Editing a nanobody against a DUF3562 domain-containing protein

The target was a DUF3562 domain-containing protein from Georgenia yuyongxinii.

Target sequence: MASRADELHQLDMIIERLAGAHAGTPREHIVATVHAAYARFDASPVRDFVPMLVERAVRRQLGSPVAQAS

Starting nanobody, numbered sequentially along the chain: QVKLQESGGGLVQPGGSLRLSCASSVPLSRALQLGWYRQAPGKQRELVAGIIDPDNTRYADSVKGRFTISRDDAKNTVFLQMNSLTTEDTAVYYCNAGIDLGGGFHHYWGQGTQVTVSS

Here is the predicted structure of the unmutated complex.
């Protein structure tokens, strides 16, 4: 069973991937956006997909990484 | 009100196949997460397969290569194709939908359909 510590570790890896893909976006904005998305699942009893759902939600908020590099 | 209804369970011999269906009372496009869970007697409910996007699926290690989750948004139905069944697959199978309702992420469950693999 994944723990909240394991989920937070996965969020750190998500932040690194997003920072690499969104060089024009301040890292602190990426961090804040990831944690805001994560908090929306605090009450969920089913957590098997939480990190994947967080990454999907944040990618939609940040937009296409190629467009920002231009 | 979200309602999910499973069908397609039954008794099957080892090596056989079954296809489970889950019909939803609301458009499945509104769900952030769709999946199948199972619970064998005396065991915890466990993830079998989940789908977030058509290209973003997850399977339990014990079912990889044998089970396939899919969705048909026009029919408002999620499916689980189960091949090469073994007695270890005997369980009640539950459909699950995860929906964000603005105040939190909520899960909706079907009533379950029994799958029994026995020779």
């Amino acid at each position: 069973m994944a723990s909240r510590a394991d989920e937070l570790h996965q969020l750190d890896m998500i932040i690194e991937r997003l920072a690499g893909a969104h060089a024009g976006t301040p890292r602190e904005h990426i961090v804040a956006t990831v944690h805001a998305a994560y908090a929306r699942f605090d009450a969920s009893p089913v957590r098997d997909f939480v990190p994947m759902l967080v990454e999907r939600a944040v990618r939609r908020q940040l937009g296409s990484p190629v467009a920002q590099a231009s | 009100q979200v309602k999910l209804q499973e069908s397609g369970g039954g008794l099957v011999q080892p090596g056989g196949s079954l296809r489970l269906s889950c019909a939803s009372s609301v458009p499945l496009s509104r769900a952030l997460q769709l999946g199948w869970y199972r619970q064998a007697p005396g065991k915890q409910r466990e993830l079998v397969a989940g789908i977030i996007d058509p290209d973003n699926t997850r399977y339990a290690d014990s079912v990889k290569g044998r089970f396939t989750i899919s969705r048909d948004d026009a029919k408002n139905t999620v499916f689980l194709q189960m091949n090469s069944l073994t007695t270890e697959d005997t369980a009640v199978y539950y459909c699950n939908a995860g929906i964000d309702l603005g105040g939190g992420f909520h899960h909706y469950w079907g009533q379950g359909t029994q799958v029994t693999v026995s020779s």

All structures and binding outcomes described here were computed, not measured.

Round 1 made the edit Phe105→Tyr in the binder's CDR3, where phenylalanine lay against target Phe41 and Leu53. Predicted binding was essentially unchanged, and the starting design remained the baseline. Tyrosine kept the Phe41 contact but exchanged Leu53 for target Ser44, apparently an even trade.

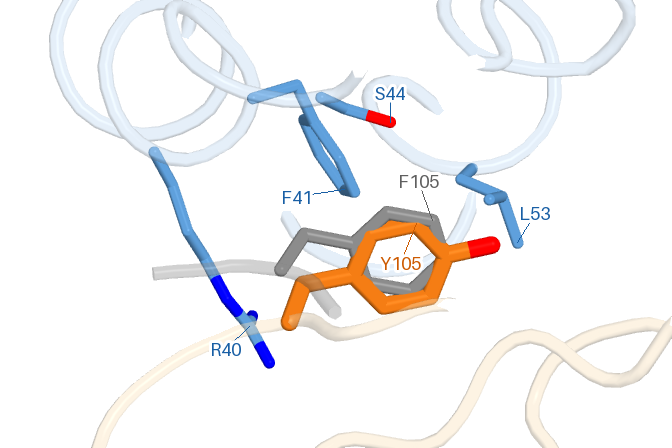
Phe105→Tyr, with the old side chain gray, the new one orange, and target Arg40, Phe41, Ser44 and Leu53 blue. Here and below, any dashes link polar atoms that lie close in one sampled model; only those that persist from model to model count as bonds in the text.

Round 2 tried Leu32→Phe in CDR1, where leucine only grazed target Leu53 and Arg56. The edit was predicted to be tolerated. The new residue packed against Leu53 and hydrogen-bonded to Arg56 through backbone, but binder Phe105 lost Leu53, perhaps cancelling the gain.

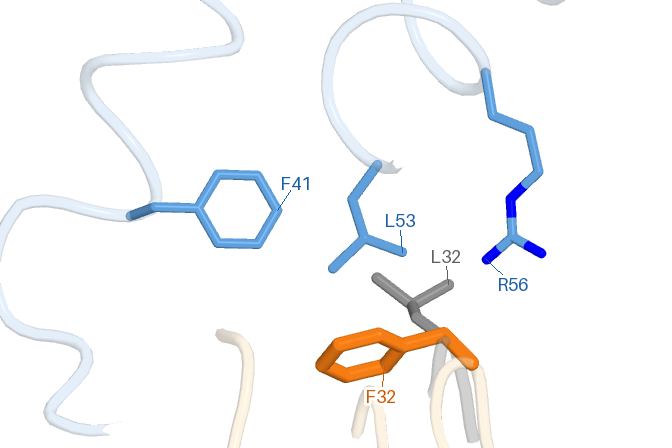
Leu32→Phe beside target Phe41, Leu53 and Arg56.

In round 3, Asp53→Ser replaced a CDR2 residue that formed a salt bridge with target Arg56. Predicted affinity held level. Serine found no lasting partner, while binder Ile52 gained a backbone hydrogen bond to Arg56, which may have compensated.

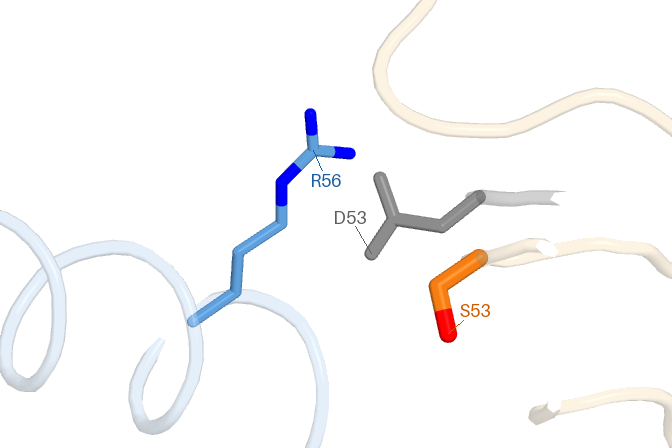
Asp53→Ser beside target Arg56.

Round 4 combined Ile52→Asn/Gly104→Arg. The CDR2 isoleucine rested on target Phe49, Met52, Leu53 and Arg56, and the CDR3 glycine skimmed target Arg40. The variant was predicted to bind worse than the baseline. It could not be placed reliably on the target. A polar amide facing hydrophobic residues or a positive charge near Arg40 could have been responsible.

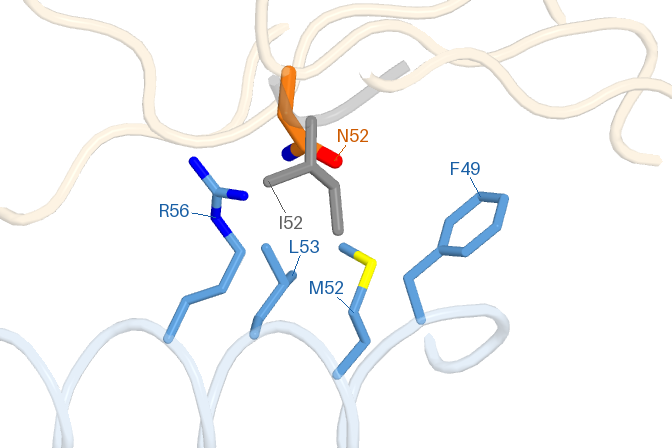
Ile52→Asn with target Phe49, Met52, Leu53 and Arg56.

Round 5 introduced His107→Tyr in CDR3, where histidine hydrogen-bonded to target Ser44 and packed against Val46. Predicted binding stayed about the same. Tyrosine preserved both interactions and added packing on target Ser44 and Pro45, possibly offset by binder Arg58 losing contact with target Phe49.

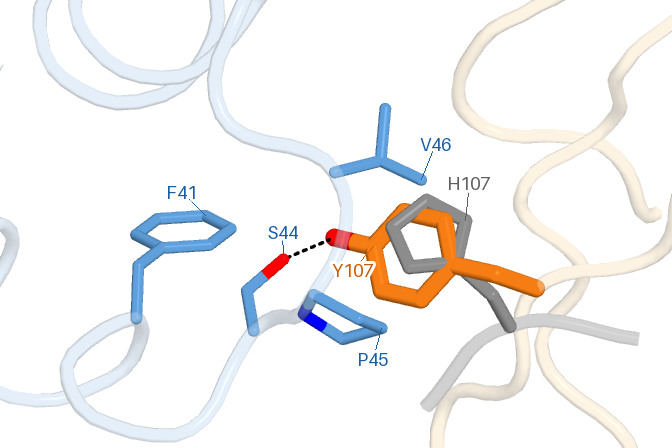
His107→Tyr with target Phe41, Ser44, Pro45 and Val46.

Round 6 paired Gly50→Lys/Asp100→Gly. The CDR2 glycine lightly touched target Phe49, and the CDR3 aspartate formed a salt bridge with target Arg40. Predicted affinity was lower. No dependable pose emerged, so crowding by lysine, loss of the bridge and a more flexible CDR3 all remained possible causes.

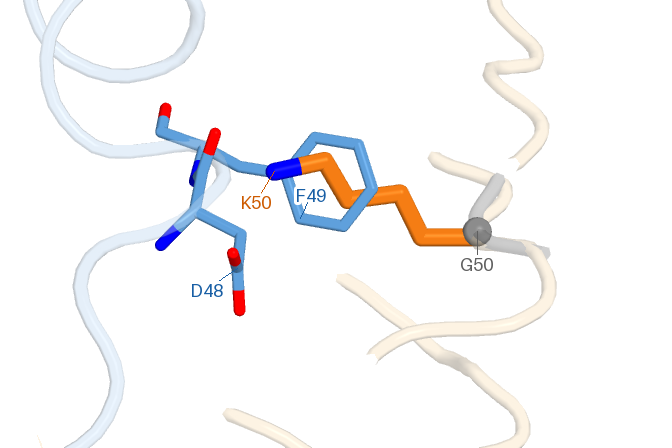
Gly50→Lys near target Asp48 and Phe49, with the variant laid onto the earlier design's pose.

Round 7 tested Leu32→Tyr/Asp53→Thr, replacing the leucine that grazed target Leu53 and Arg56 and the aspartate paired with Arg56. Together they were predicted to be tolerated. Tyrosine took over the Leu53 contact from binder Phe105, which now met target Arg40, and threonine scarcely reached Arg56. As in round 2, an aromatic residue here seemed merely to redistribute packing.

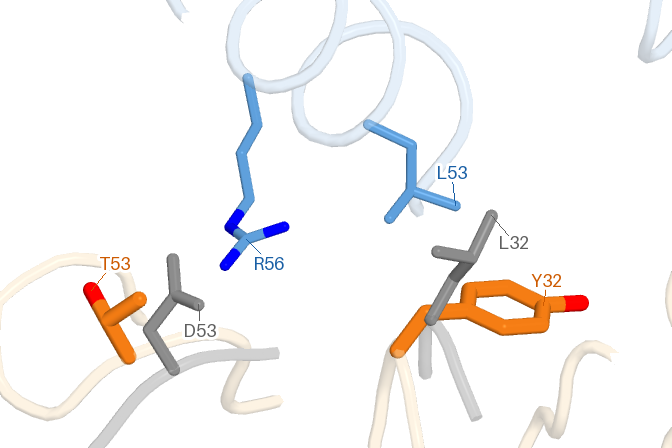
Leu32→Tyr/Asp53→Thr with target Leu53 and Arg56.

In round 8, Asn56→Asp altered a CDR2 residue lying against target Met52. The variant was predicted to bind about as well as the baseline. Aspartate only brushed Met52, suggesting that the original contact contributed little.

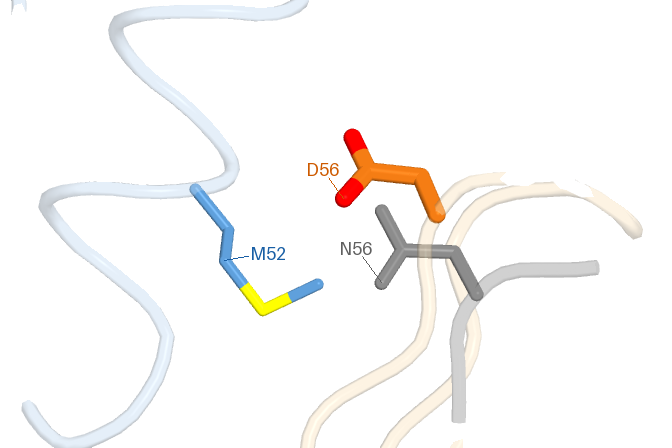
Asn56→Asp beside target Met52.

Round 9 made the single edit Ile52→Gly, at the CDR2 position touching target Phe49, Met52, Leu53 and Arg56. Predicted binding was weaker. The pose was too uncertain to assign contacts, but glycine has no side chain to cover this largely hydrophobic helical surface, so lost packing was a likely cause.

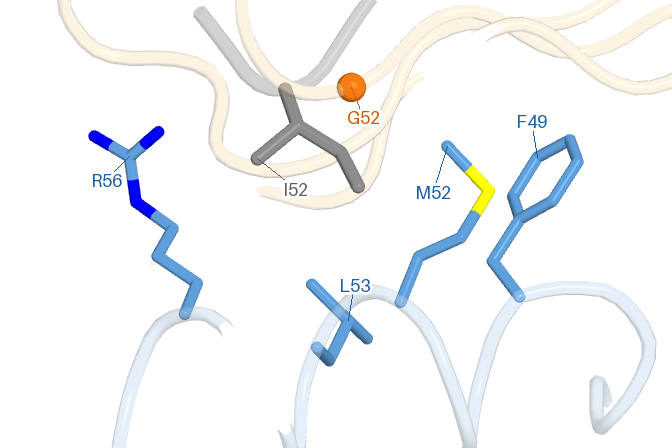
Ile52→Gly with target Phe49, Met52, Leu53 and Arg56.

Round 10 tried Pro54→Ala at a CDR2 position with no persistent target contact. Predicted affinity hardly moved. Alanine made no such contact either, and the loop apparently did not need proline's rigidity.

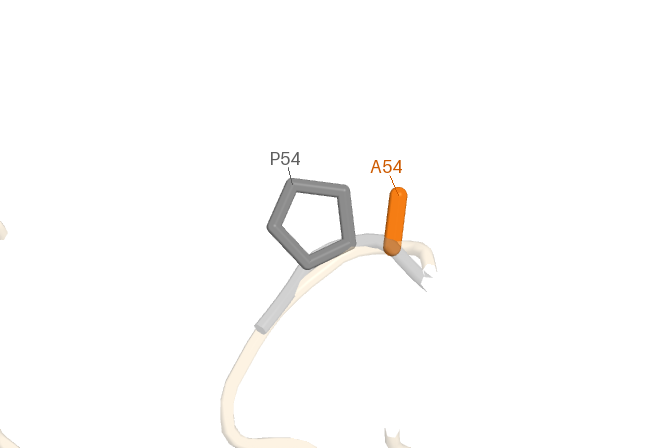
Pro54→Ala, with the old binder laid onto the new pose and no target residue close enough to draw.

Round 11 brought Asp100→Asn/Phe105→Ile into CDR3, where aspartate paired with target Arg40 and phenylalanine touched target Phe41 and Leu53. The pair was predicted to be tolerated, leaving the starting design as the baseline. Asparagine had no stable partner, isoleucine retained only Phe41, and binder His107 gained contact with target Pro45. Neither the salt bridge nor the aromatic ring appeared essential.

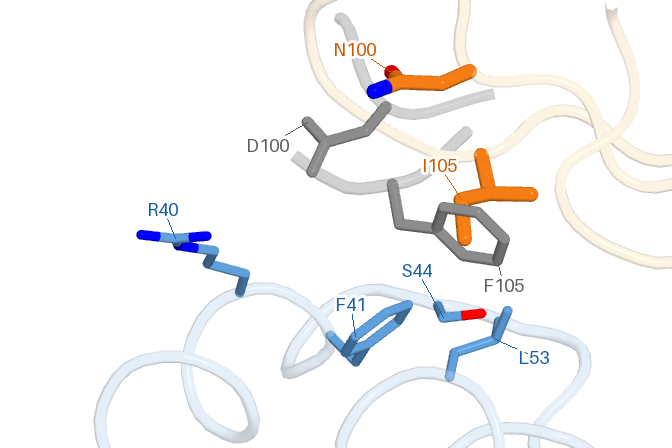
Asp100→Asn/Phe105→Ile with target Arg40, Phe41, Ser44 and Leu53.

Round 12 tested His107→Ile, replacing the histidine that hydrogen-bonded to target Ser44 and touched Val46. Predicted binding was stronger, and this variant became the baseline. Isoleucine gave up the hydrogen bond and packed against target Pro45 and Val46. Binder Phe105 also reached Ser44, and binder Ile52 gained a backbone hydrogen bond to target Arg56. Since tyrosine had reached Pro45 without benefit, a compact aliphatic group may have fitted this nonpolar stretch of loop better than a ring.

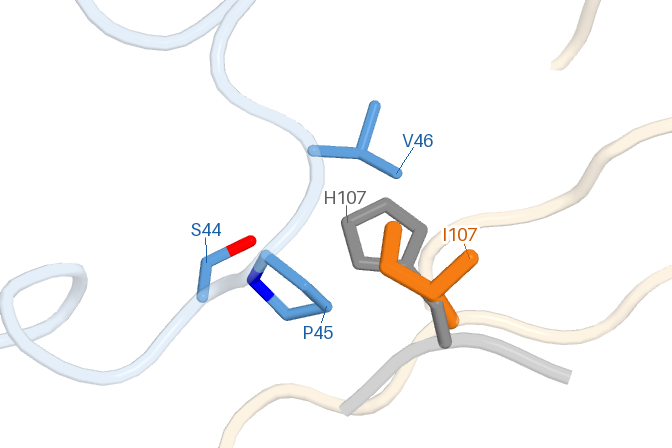
His107→Ile with target Ser44, Pro45 and Val46.

Round 13 added Gln33→His in CDR1, where glutamine lay against target Phe49 and Leu53. The edit was predicted to be advantageous and was carried forward with Ile107. Histidine retained only Phe49, but neighboring binder Leu32 now packed against target Phe41 and Leu53. The benefit may have come from a flat ring meeting Phe49, from the closer seating of Leu32, or from both.

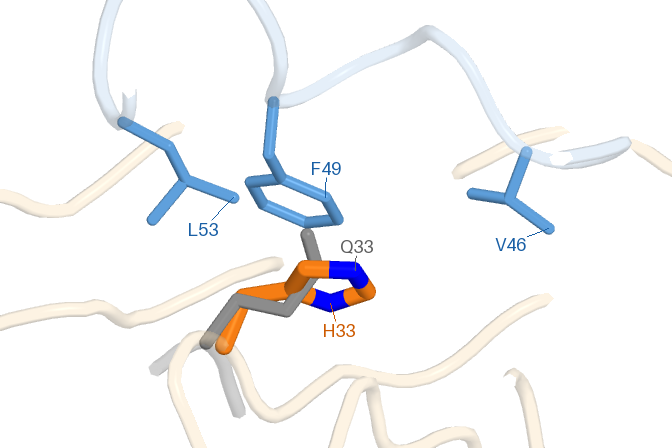
Gln33→His with target Val46, Phe49 and Leu53.

Round 14 combined Arg58→Ile/Asp100→Glu. The CDR2 arginine hydrogen-bonded to the backbone of target Asp48, and the aspartate paired with target Arg40. Predicted affinity was similar to that of the baseline, which was retained. Isoleucine settled against target Met52, while glutamate made only glancing contact with Arg40. New hydrophobic packing perhaps balanced the lost polar interactions.

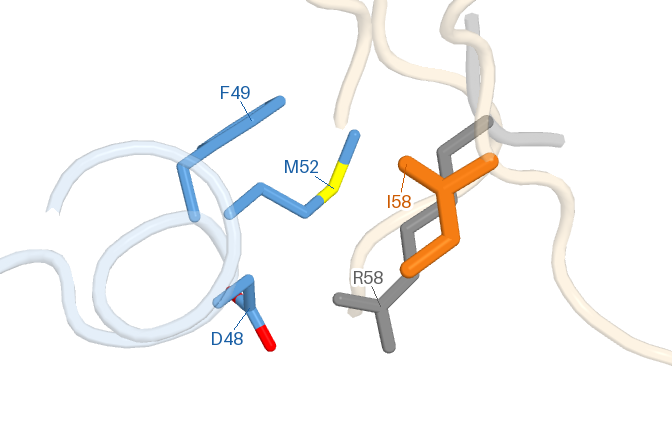
Arg58→Ile with target Asp48, Phe49 and Met52.

In round 15, Asn96→His changed a residue at the base of CDR3 that just reached target Val46. The variant was predicted to bind far worse and was set aside. Histidine packed against target Phe49, a contact that did not explain the loss. Its larger ring may have been hard to accommodate.

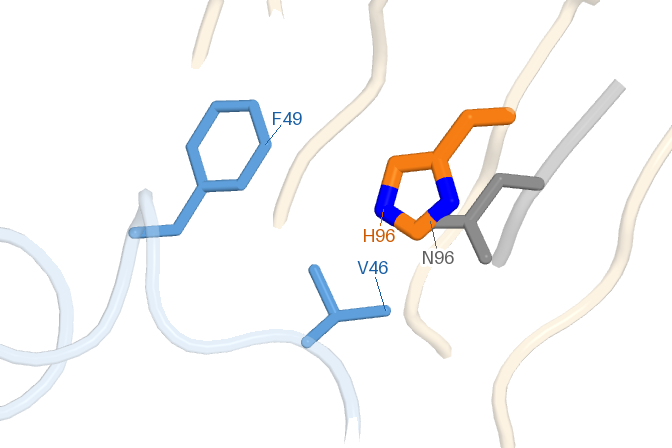
Asn96→His with target Val46 and Phe49.

Round 16 made Ile52→Val/Asp53→Gly in CDR2. In the baseline, isoleucine touched target Met52, Leu53 and Arg56 and had a backbone hydrogen bond to Arg56, the aspartate's salt-bridge partner. Predicted affinity was far higher, and both edits were kept. Valine packed against the same residues plus target Phe49, without the hydrogen bond, while glycine only skimmed Arg56. Binder Arg58 gained contact with Met52 and binder Phe105 with Leu53, whereas binder Leu32 lost Leu53 and a backbone hydrogen bond to Arg56. A smaller branched residue beside a flexible glycine may have let the loop settle better on the helix, although neither edit was tested alone.

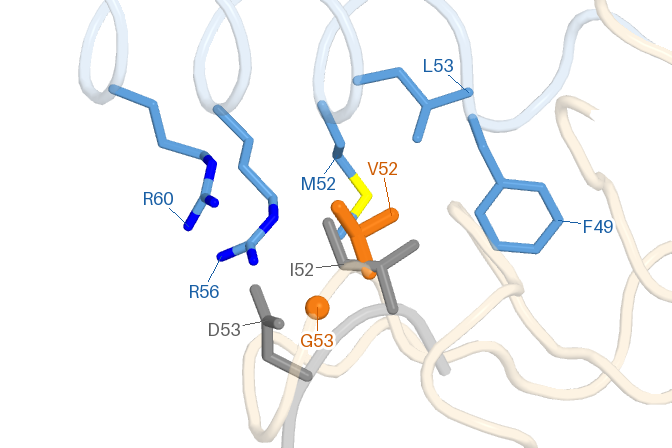
Ile52→Val/Asp53→Gly with target Phe49, Met52, Leu53, Arg56 and Arg60.

The best design overall carried Gln33→His/Ile52→Val/Asp53→Gly/His107→Ile. It was predicted to bind far better than the starting nanobody, with a confidently modelled interface.

Final sequence: QVKLQESGGGLVQPGGSLRLSCASSVPLSRALHLGWYRQAPGKQRELVAGIVGPDNTRYADSVKGRFTISRDDAKNTVFLQMNSLTTEDTAVYYCNAGIDLGGGFHIYWGQGTQVTVSS

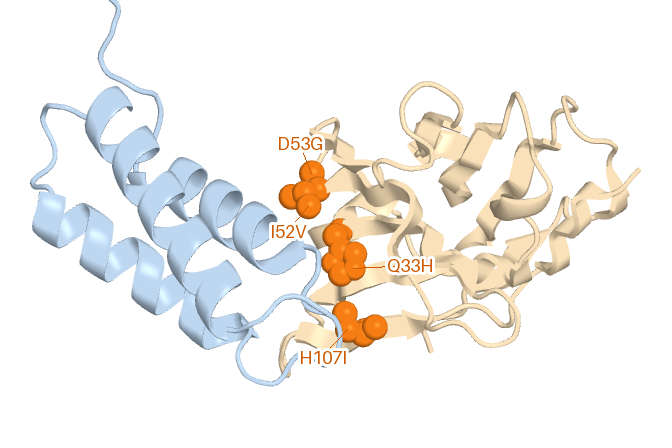
The final complex, with the target pale blue, the binder pale orange and side chains that differ from the start as orange spheres.

The predictions favored compact nonpolar side chains on two target surfaces. The helical patch of Phe49, Met52 and Leu53 suited a branched hydrophobic residue at binder position 52, best as valine followed by glycine. The loop at Pro45 and Val46 suited isoleucine at binder position 107. Histidine was preferred to glutamine at binder position 33, against target Phe49.

Around these positions, binder Leu32 and Phe105 covered target Phe41, and both tolerated other bulky residues. Framework Tyr37 and Leu47 met target Asp48 and Phe49, and framework Trp109 lay on target Val46. Binder Asn56 and Arg58 touched target Met52, with Arg58 and Tyr37 supplying hydrogen bonds to Asp48.

The salt bridges to target Arg40 and Arg56 each appeared dispensable, and larger aromatic residues at binder positions 32, 105 and 107 brought no predicted gain. The predictions argued against glycine at binder position 52 and especially histidine at 96. They also disfavored Ile52→Asn/Gly104→Arg and Gly50→Lys/Asp100→Gly, though those edits were assessed only as pairs.